# A nanobody against the strand face of a DUF2283 protein

A tyrosine stands out from the β-strands of this site, with aspartates and glutamates around it and small hydrophobic patches nearby. The target is a DUF2283 domain-containing protein from Bdellovibrionota, possibly just one domain of it, and the binder is a nanobody of 126 residues. All structures and binding effects described here were computed, and none was measured.

Target sequence: MKITYDKNADALYISINENADVSETEEIRPDLFIDKDKSGSLLGIEILGVSKQIPAEQLKNIKFEVA

Starting nanobody: QVQLQESGGGLVQAGGSLRLSCAASGSTSSIYTMGWYRQAPGKEREFVAGITRAGAAGYADSVKGRFTISRDNAKNTVYLQMNSLKPEDTAVYYCAVTSWRLLLLGGDNEEEYDYWGQGTQVTVSS

Folding the sequences together gives this model.
């Protein structure tokens, strides 16, 4: 699982399965997209307009915790 | 395999506009990011603009506010609307695509693009 932030596009991508081809990209709501394979399995999540929703300091300090 | 066909280049006076198109054919279902690069005589090829399948777009600083990238996923076609053209925009413009789902919208990411078009000449006269 890989998380990428592109400053140029102001977009965040969460890659869940990097090895499958994207068959469909669905807009869930404005600025929120999911990528699915042909069976409907989730491959990734793309979030646009990230800096308007997440302060820059939080983008630099993302924490991953397993509960 | 993916084949890329650019069109829309030509000669235009400074301050004018051109719209480039690049149609992808072949094994296009895996295309995620589409972009434009350009190369002026005697210079290295440089990033111009890129756009993801979801529509996230990025631009080189030298073209922000003047150029607009868009895409039509149903047609597998990317467009570059170039306004307020300057003589320094003179270059061969290349279309490029990648199947990688990384956000490759500029900087040092040229090597991650898998397929390239033949290029179309844009010439801006003063």
């Amino acid at each position: 699982m890989k998380i990428t932030y592109d400053k140029n596009a102001d977009a965040l991508y969460i890659s869940i399965n990097e090895n499958a081809d994207v068959s469909e990209t669905e807009e869930i709501r404005p600025d929120l997209f999911i990528d699915k394979d042909k069976s409907g399995s989730l491959l990734g999540i793309e979030i646009l307009g990230v800096s308007k929703q997440i302060p820059a300091e939080q983008l630099k300090n993302i924490k991953f915790e397993v509960a | 395999q993916v084949q890329l066909q650019e069109s829309g280049g030509g000669l235009v006076q400074a301050g004018g506009s051109l719209r480039l198109s690049c149609a992808a054919s072949g094994s296009t279902s895996s295309i995620y990011t589409m972009g434009w690069y350009r190369q002026a005589p005697g210079k290295e090829r440089e990033f111009v603009a890129g756009i993801t399948r979801a529509g996230a777009a990025g631009y080189a600083d030298s073209v922000k506010g003047r150029f607009t990238i868009s895409r039509d996923n149903a047609k597998n076609t990317v467009y570059l609307q170039m306004n307020s053209l300057k003589p320094e925009d003179t270059a061969v413009y290349y279309c490029a695509v990648t199947s990688w789902r990384l956000l490759l919208l500029g900087g040092d990411n040229e090597e991650e693009y898998d397929y390239w078009g033949q290029g179309t000449q844009v010439t801006v006269s003063s």

Numbering runs sequentially along each chain, without an antibody scheme. Swaps were always in the binder, and each step was made on the running best and compared with it.

## The CDR3 and CDR2 footprint

Step 1 combined R101S/L103G in CDR3. Arg101 had packed on the target's Tyr13, Glu18 and Val22 and hydrogen-bonded to the backbone of Asn17, Glu18 and Leu43, while Leu103 only grazed Asp6. The variant was a poorer predicted binder, with no reliable pose. Serine cannot match arginine's reach, which is a likely cause, though glycine may also have loosened the loop.

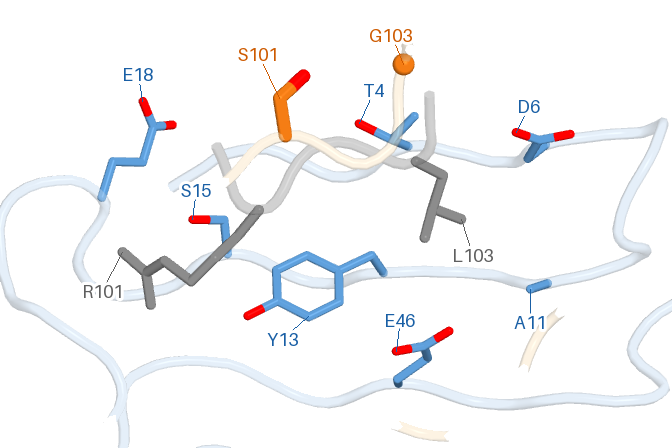
R101S/L103G laid onto the earlier pose near target Asp6, Tyr13 and Glu18, with old side chains gray, new ones orange and target residues blue. These views use one predicted model apiece and draw its polar contacts as dashes; some don't hold up in repeat predictions, and the text doesn't count them.

In step 2, R53L replaced a CDR2 arginine that lay against the target's Val22 and Thr25 and hydrogen-bonded to Thr25. Predicted affinity fell, and the model could not place the binder with confidence. A shorter, branched side chain may fit this stretch less well than a long, flexible one.

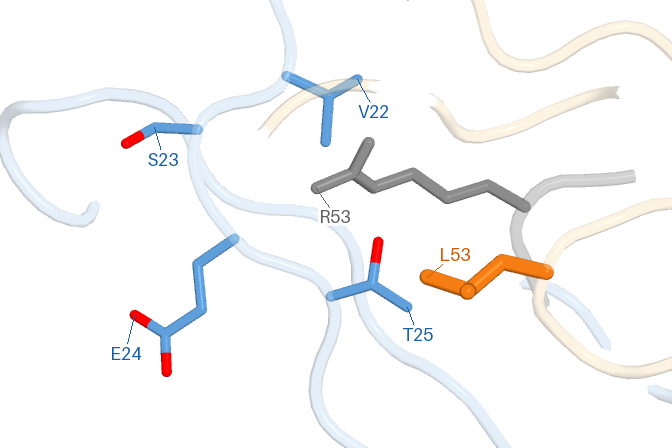
R53L beside target Val22, Ser23, Glu24 and Thr25.

Step 3, L105P, changed a CDR3 leucine that packed on the target's Asp6 and made a backbone hydrogen bond to it. Binding became less likely, by the model, and no convincing complex emerged. Proline lacks an amide hydrogen and constrains the chain, so it may have disrupted that bond.

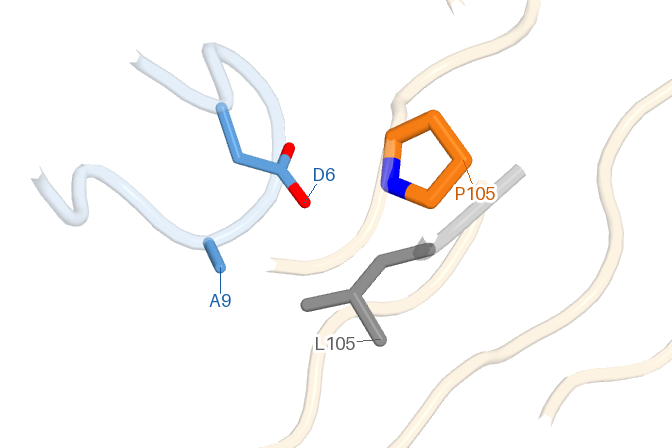
L105P near target Asp6 and Ala9.

## CDR1 and CDR2 near Val22

Step 4 paired Y32F/R53K. Tyr32, in CDR1, had packed on the target's Tyr13, Val22 and Asp35 and hydrogen-bonded to Asp35 and Glu46; Arg53 met Val22 and Thr25. Predicted affinity was about unchanged, and the starting design stayed the running best. Phe32 still touched Tyr13 and Val22, Lys53 rested on Thr25, and the binder's Leu102 picked up Glu18. The hydrogen bonds of both old side chains vanished, suggesting that packing could suffice here.

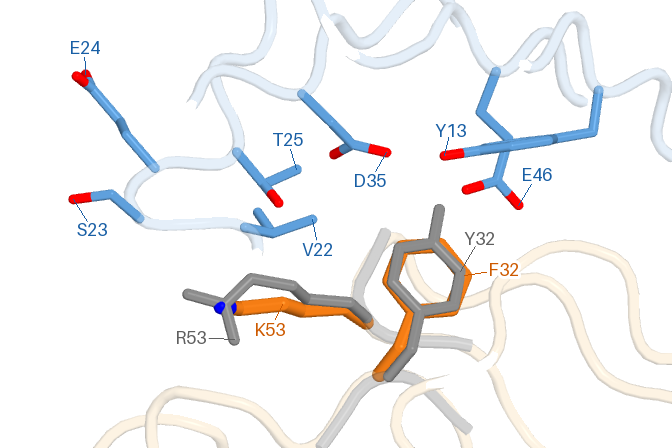
Y32F/R53K with target Tyr13, Val22, Thr25, Asp35 and Glu46.

S29M/G58D followed in step 5. Ser29 had only brushed the target's Val22, and Gly58 its Asn8 and Ala9. The pair was computed to be unfavorable and gave no dependable pose. Asp58 would bring negative charge near the target's Asp6, a plausible penalty, but its effect cannot be separated from the methionine's.

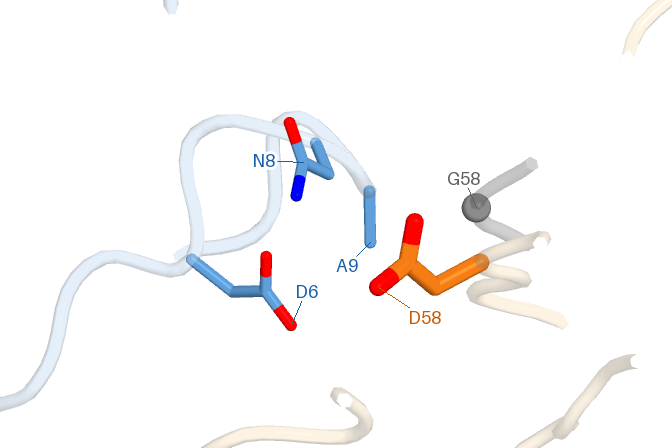
G58D near target Asp6, Asn8 and Ala9.

Step 6, Y32R/R53D, returned to the tyrosine bonded to the target's Asp35 and Glu46 and the arginine on Val22 and Thr25. This was a far poorer predicted binder, without a settled pose. Aspartate may have been repelled by the target's Asp21 and Glu24, and arginine may have packed poorly in place of the ring. The starting design remained the running best.

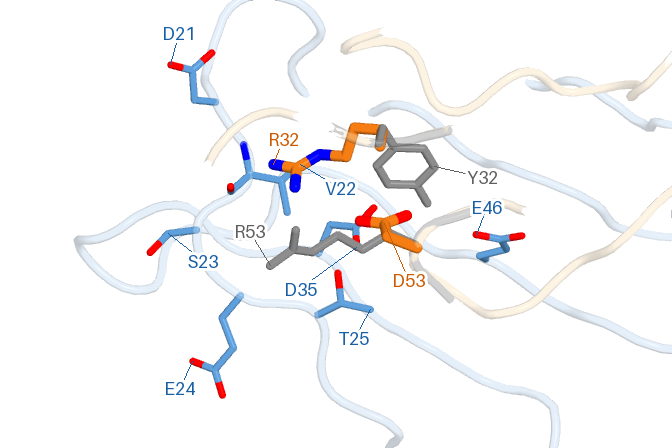
Y32R/R53D laid onto the earlier pose near target Asp21, Val22, Glu24, Thr25, Asp35 and Glu46.

## The CDR3 leucines beside Asp6

Step 7 made L104I/D114Q in CDR3. Leu104 had scarcely reached the target's Asp6, and Asp114 had no stable contact. Predicted affinity rose, and both swaps were carried forward. Ile104 packed on Asp6 and Gln114 stayed clear, while the binder's Tyr32 lost its hydrogen bond to Glu46 and Ala54 its packing there. Either the new packing or the removal of a negative charge, facing an acidic target, could have helped.

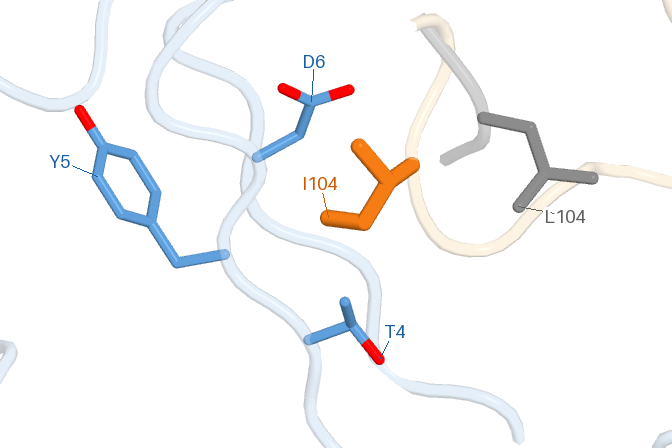
L104I beside target Thr4, Tyr5 and Asp6.

Step 8 tried Y32L/L105F. Tyr32 now sat on the target's Val22 and Asp35, bonding to the latter, and Leu105 held its backbone bond to Asp6. The pair was computed to be roughly neutral and was not kept. Leu32 retained only Val22, while Phe105 preserved the backbone bond and added packing on Ala9. The binder's Ala54 regained Glu46, and Ile104 left Asp6. Both positions seemed to accept other hydrophobic residues, although gains and losses may have canceled.

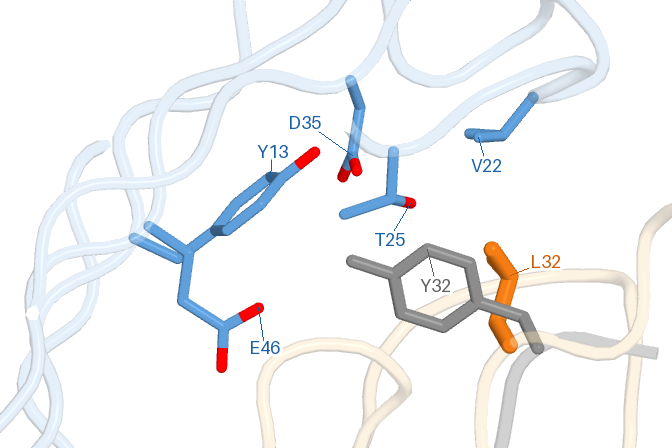
Y32L with target Tyr13, Val22, Asp35 and Glu46.

Step 9 was L102I, at a residue with no lasting target contact. The design was more likely to bind, by the model, and became the running best. Ile102 made no steady contact either, but hydrogen bonds appeared from the binder's Tyr32 to Glu46, Arg53 to the Val22 backbone, and Ser99 to Asp21. An indirect effect of β-branching on loop shape is possible.

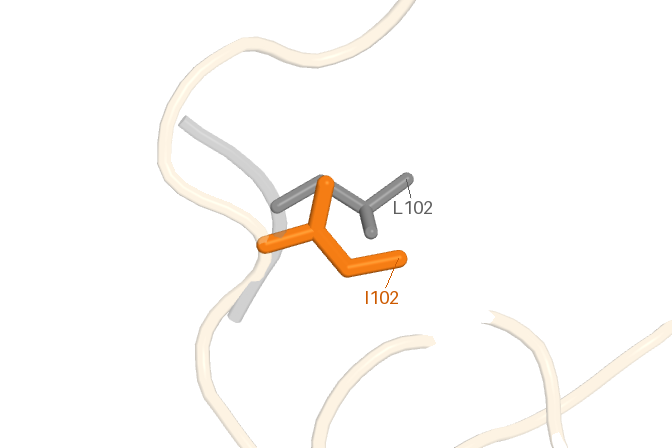
L102I, with no target residue close enough to be drawn.

## Around Asp6 and Glu46

In step 10, T52R replaced a CDR2 threonine that hydrogen-bonded to the target's Glu46. Predicted affinity rose sharply, and the swap was kept. Arg52 formed salt bridges with both Asp6 and Glu46. The binder's Arg101 gained hydrogen bonds to Tyr13 and the backbone of Asn17 and Glu18, while the bonds gained in step 9 disappeared. Arginine's length and positive charge probably let it join carboxylates that threonine could not span.

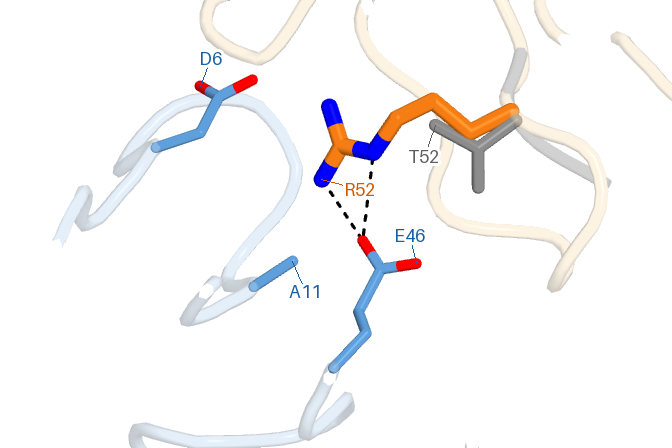
T52R with target Asp6, Ala11 and Glu46.

Step 11 introduced W100E/I104A in CDR3. Trp100 had no consistent contact, and Ile104 by now packed on the target's Thr4 and Asp6. The result was a better predicted binder and the new running best. Glu100 stayed off the target, Ala104 only skimmed Asp6, and the binder's Arg53 gained a bond to the Ser23 backbone. These contacts do not readily explain the gain, but they suggest that bulk at 104 was dispensable.

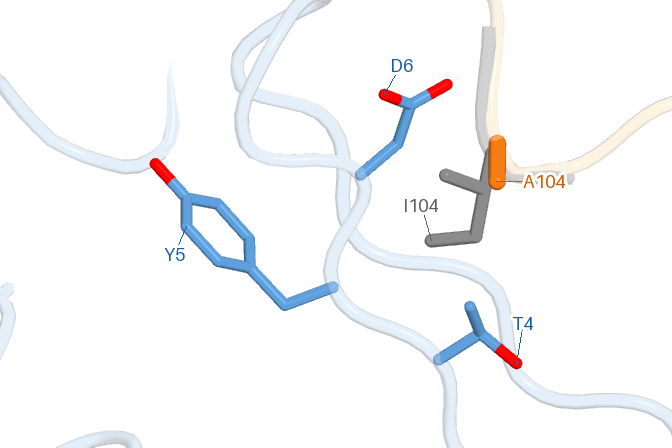
I104A beside target Thr4, Tyr5 and Asp6.

Step 12, R52Q/A54W, altered the arginine bridging the target's Asp6 and Glu46 and the alanine resting on Phe33. The model found binding far less likely and offered no trustworthy pose. Glutamine cannot form salt bridges, and tryptophan may have crowded Phe33; either could account for the drop.

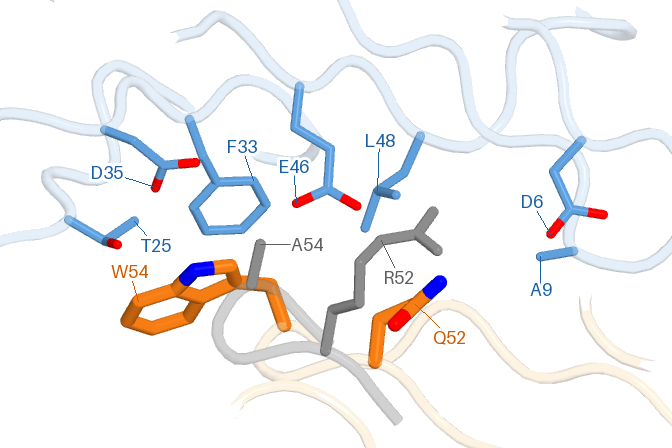
R52Q/A54W near target Asp6, Thr25, Phe33 and Glu46.

## The rim of the interface

Step 13 joined S29W/A104P, at residues in glancing contact with the target's Ser23 and Asp6, respectively. Predicted affinity fell steeply. Trp29 packed on Asp21, and Pro104 remained marginal. The binder's Arg53 shifted from Ser23 toward Val22 and Thr25, and Ile102 reached Lys2, but Leu103 lost Tyr13 and Arg101 its bond to the Ala20 backbone. Proline may have distorted CDR3, or tryptophan may have nudged the binder aside.

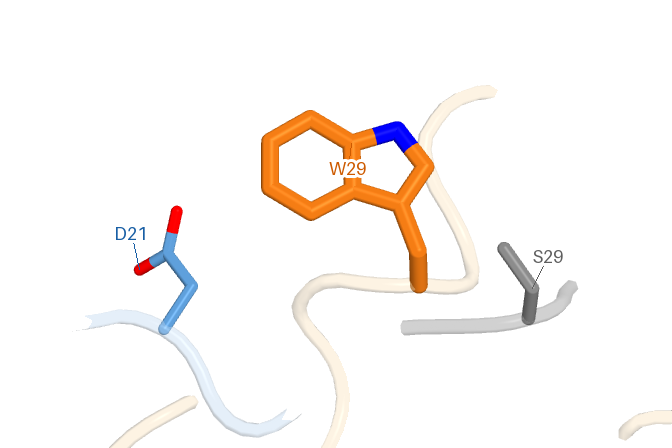
S29W beside target Asp21.

L103H, in step 14, exchanged a leucine that packed on the target's Tyr13. It was computed to be unfavorable. His103 made only faint contact with Lys2, Thr4 and Asp6. The binder's Arg101 lost its bonds to the Asn17 and Ala20 backbone, and Arg53 traded Ser23 for a bond to Thr25. Leucine's nonpolar contact with the ring probably helped seat CDR3.

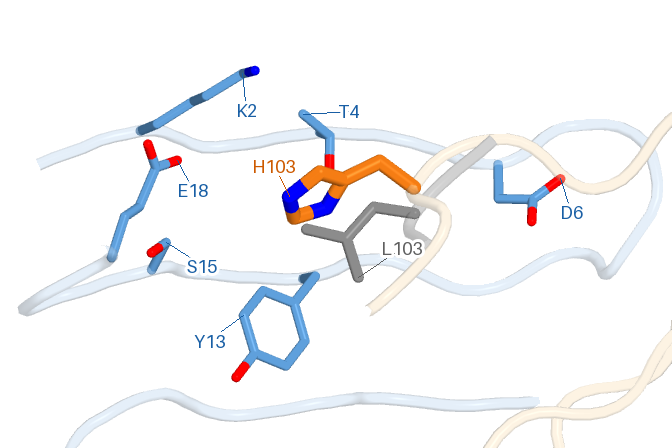
L103H with target Lys2, Thr4, Asp6 and Tyr13.

Step 15 made Y59H, where the CDR2 backbone hydrogen-bonded to the target's Asn8. Predicted affinity hardly moved, and the running best stood. His59 kept that bond, though the binder's Arg53 lost its bond to Ser23. A main-chain contact plausibly depends little on which ring is attached.

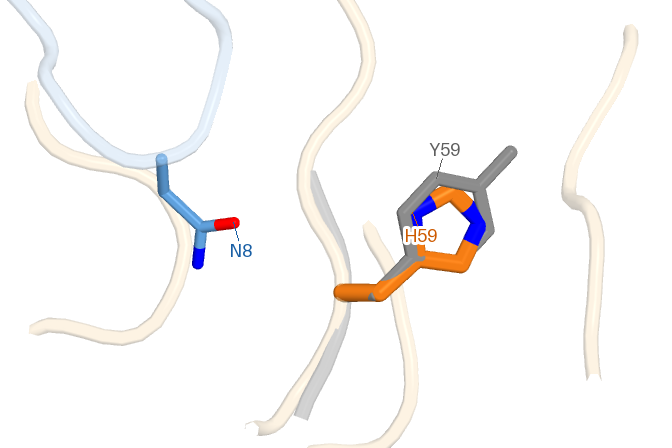
Y59H beside target Asn8.

## CDR2 against the strands

Step 16 combined A56F/L105H. Ala56 had lightly touched the target's Ala9, Ala11, Glu46 and Leu48, and Leu105 made backbone bonds to Asp6 and Asn8. The variant was much less likely to bind, by the model, and its pose was uncertain. Phenylalanine may not have fitted the space around Ala56, though histidine could share responsibility.

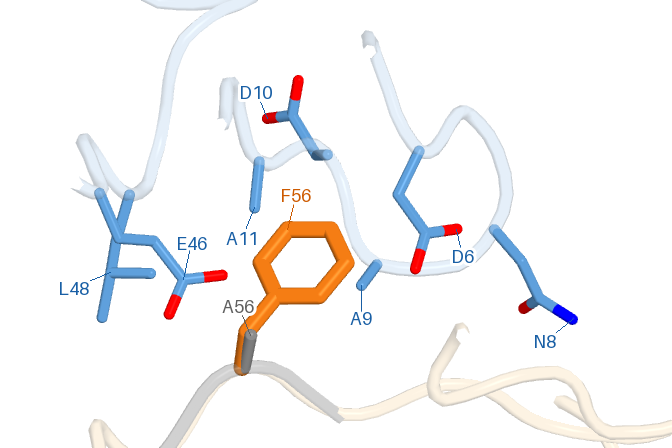
A56F laid onto the earlier pose among target Ala9, Ala11, Glu46 and Leu48.

Step 17 applied A54M to the alanine on the target's Phe33. This was computed to be strongly unfavorable. Met54 left Phe33 and packed on Thr4, Tyr5, Asp6, Ala11, Leu12, Tyr13 and Glu46. The binder's Arg53 lost Ser23 and Thr25, and Leu105 its bond to Asn8. The longer side chain apparently forced a different pose, which its broad packing did not redeem.

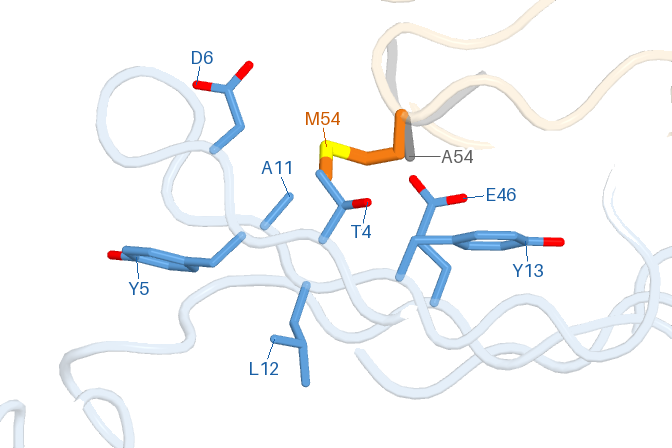
A54M, with the old binder laid onto the new pose, near target Thr4, Asp6, Tyr13 and Glu46.

In step 18, R53M replaced the arginine that packed on the target's Thr25 and bonded to the Val22 and Ser23 backbone. The variant was about as good a predicted binder and was not adopted. Met53 kept only the Thr25 packing. Together with the lysine and leucine results, this suggests that a long, unbranched chain mattered more than positive charge, although leucine was tried in an earlier background.

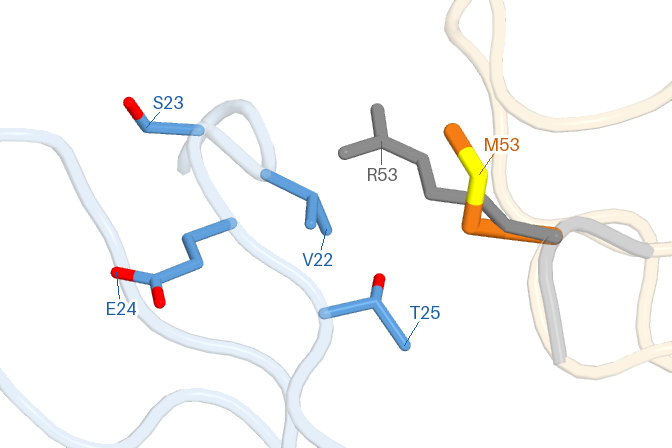
R53M beside target Val22, Ser23, Glu24 and Thr25.

Step 19, A54Y, again changed the alanine against the target's Phe33. Predicted affinity dropped a long way. Tyr54 packed on Phe33 and Thr25, while the binder's Arg53 lost its Thr25 packing and Ser23 bond, hydrogen-bonding to Thr25 instead. Leu103 gained Thr4. The ring seemed to displace its neighbor, consistent with there being little room at 54.

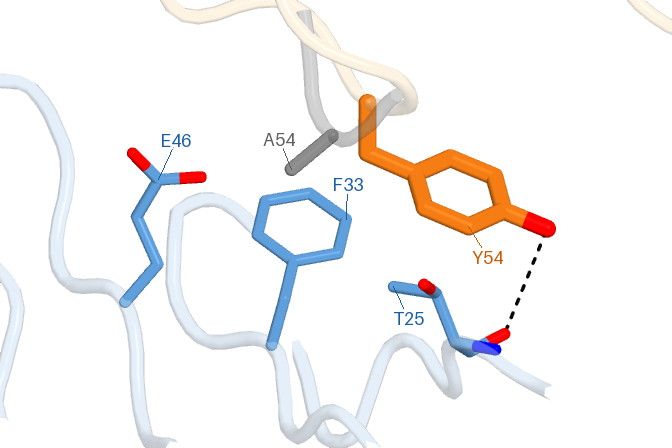
A54Y with target Thr25, Phe33 and Glu46.

## The assembled interface

The best design came from step 11 and carried T52R/W100E/L102I/L104A/D114Q. It was a far better predicted binder than the start, with a confidently modelled interface.

Final nanobody: QVQLQESGGGLVQAGGSLRLSCAASGSTSSIYTMGWYRQAPGKEREFVAGIRRAGAAGYADSVKGRFTISRDNAKNTVYLQMNSLKPEDTAVYYCAVTSERILALGGDNEEEYQYWGQGTQVTVSS

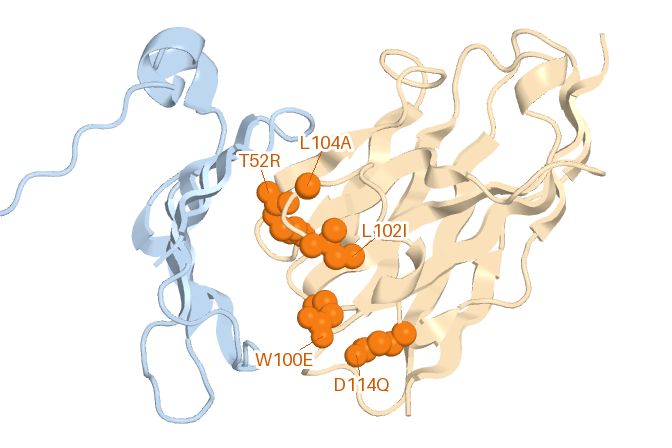
The final complex, with the target pale blue, the binder pale orange and side chains that differ from the start shown as orange spheres.

The predictions favor arginine at binder position 52, bridging the target's Asp6 and Glu46, and a small residue at 54 against Phe33. In CDR3 they favor keeping Arg101, which packs on Tyr13 and Val22 and bonds to Tyr13 and the backbone of Asn17, Ala20 and Leu43, with nonpolar Leu103 also on Tyr13. Isoleucine was preferred to leucine at 102, despite making no steady contact.

Position 53 appears to need a long, flexible side chain over Thr25, and position 32 a hydrophobic one on Val22. Positions 59 and 105 bind through their backbone, at the target's Asn8 and Asp6, and tolerated some side-chain change.

The predictions argue against bulk at 54, leucine at 53, histidine at 103 and proline at 105. Acidic residues at 53 or 58, large ones at 29 or 56, and proline at 104 also look risky, though each was seen only alongside another swap.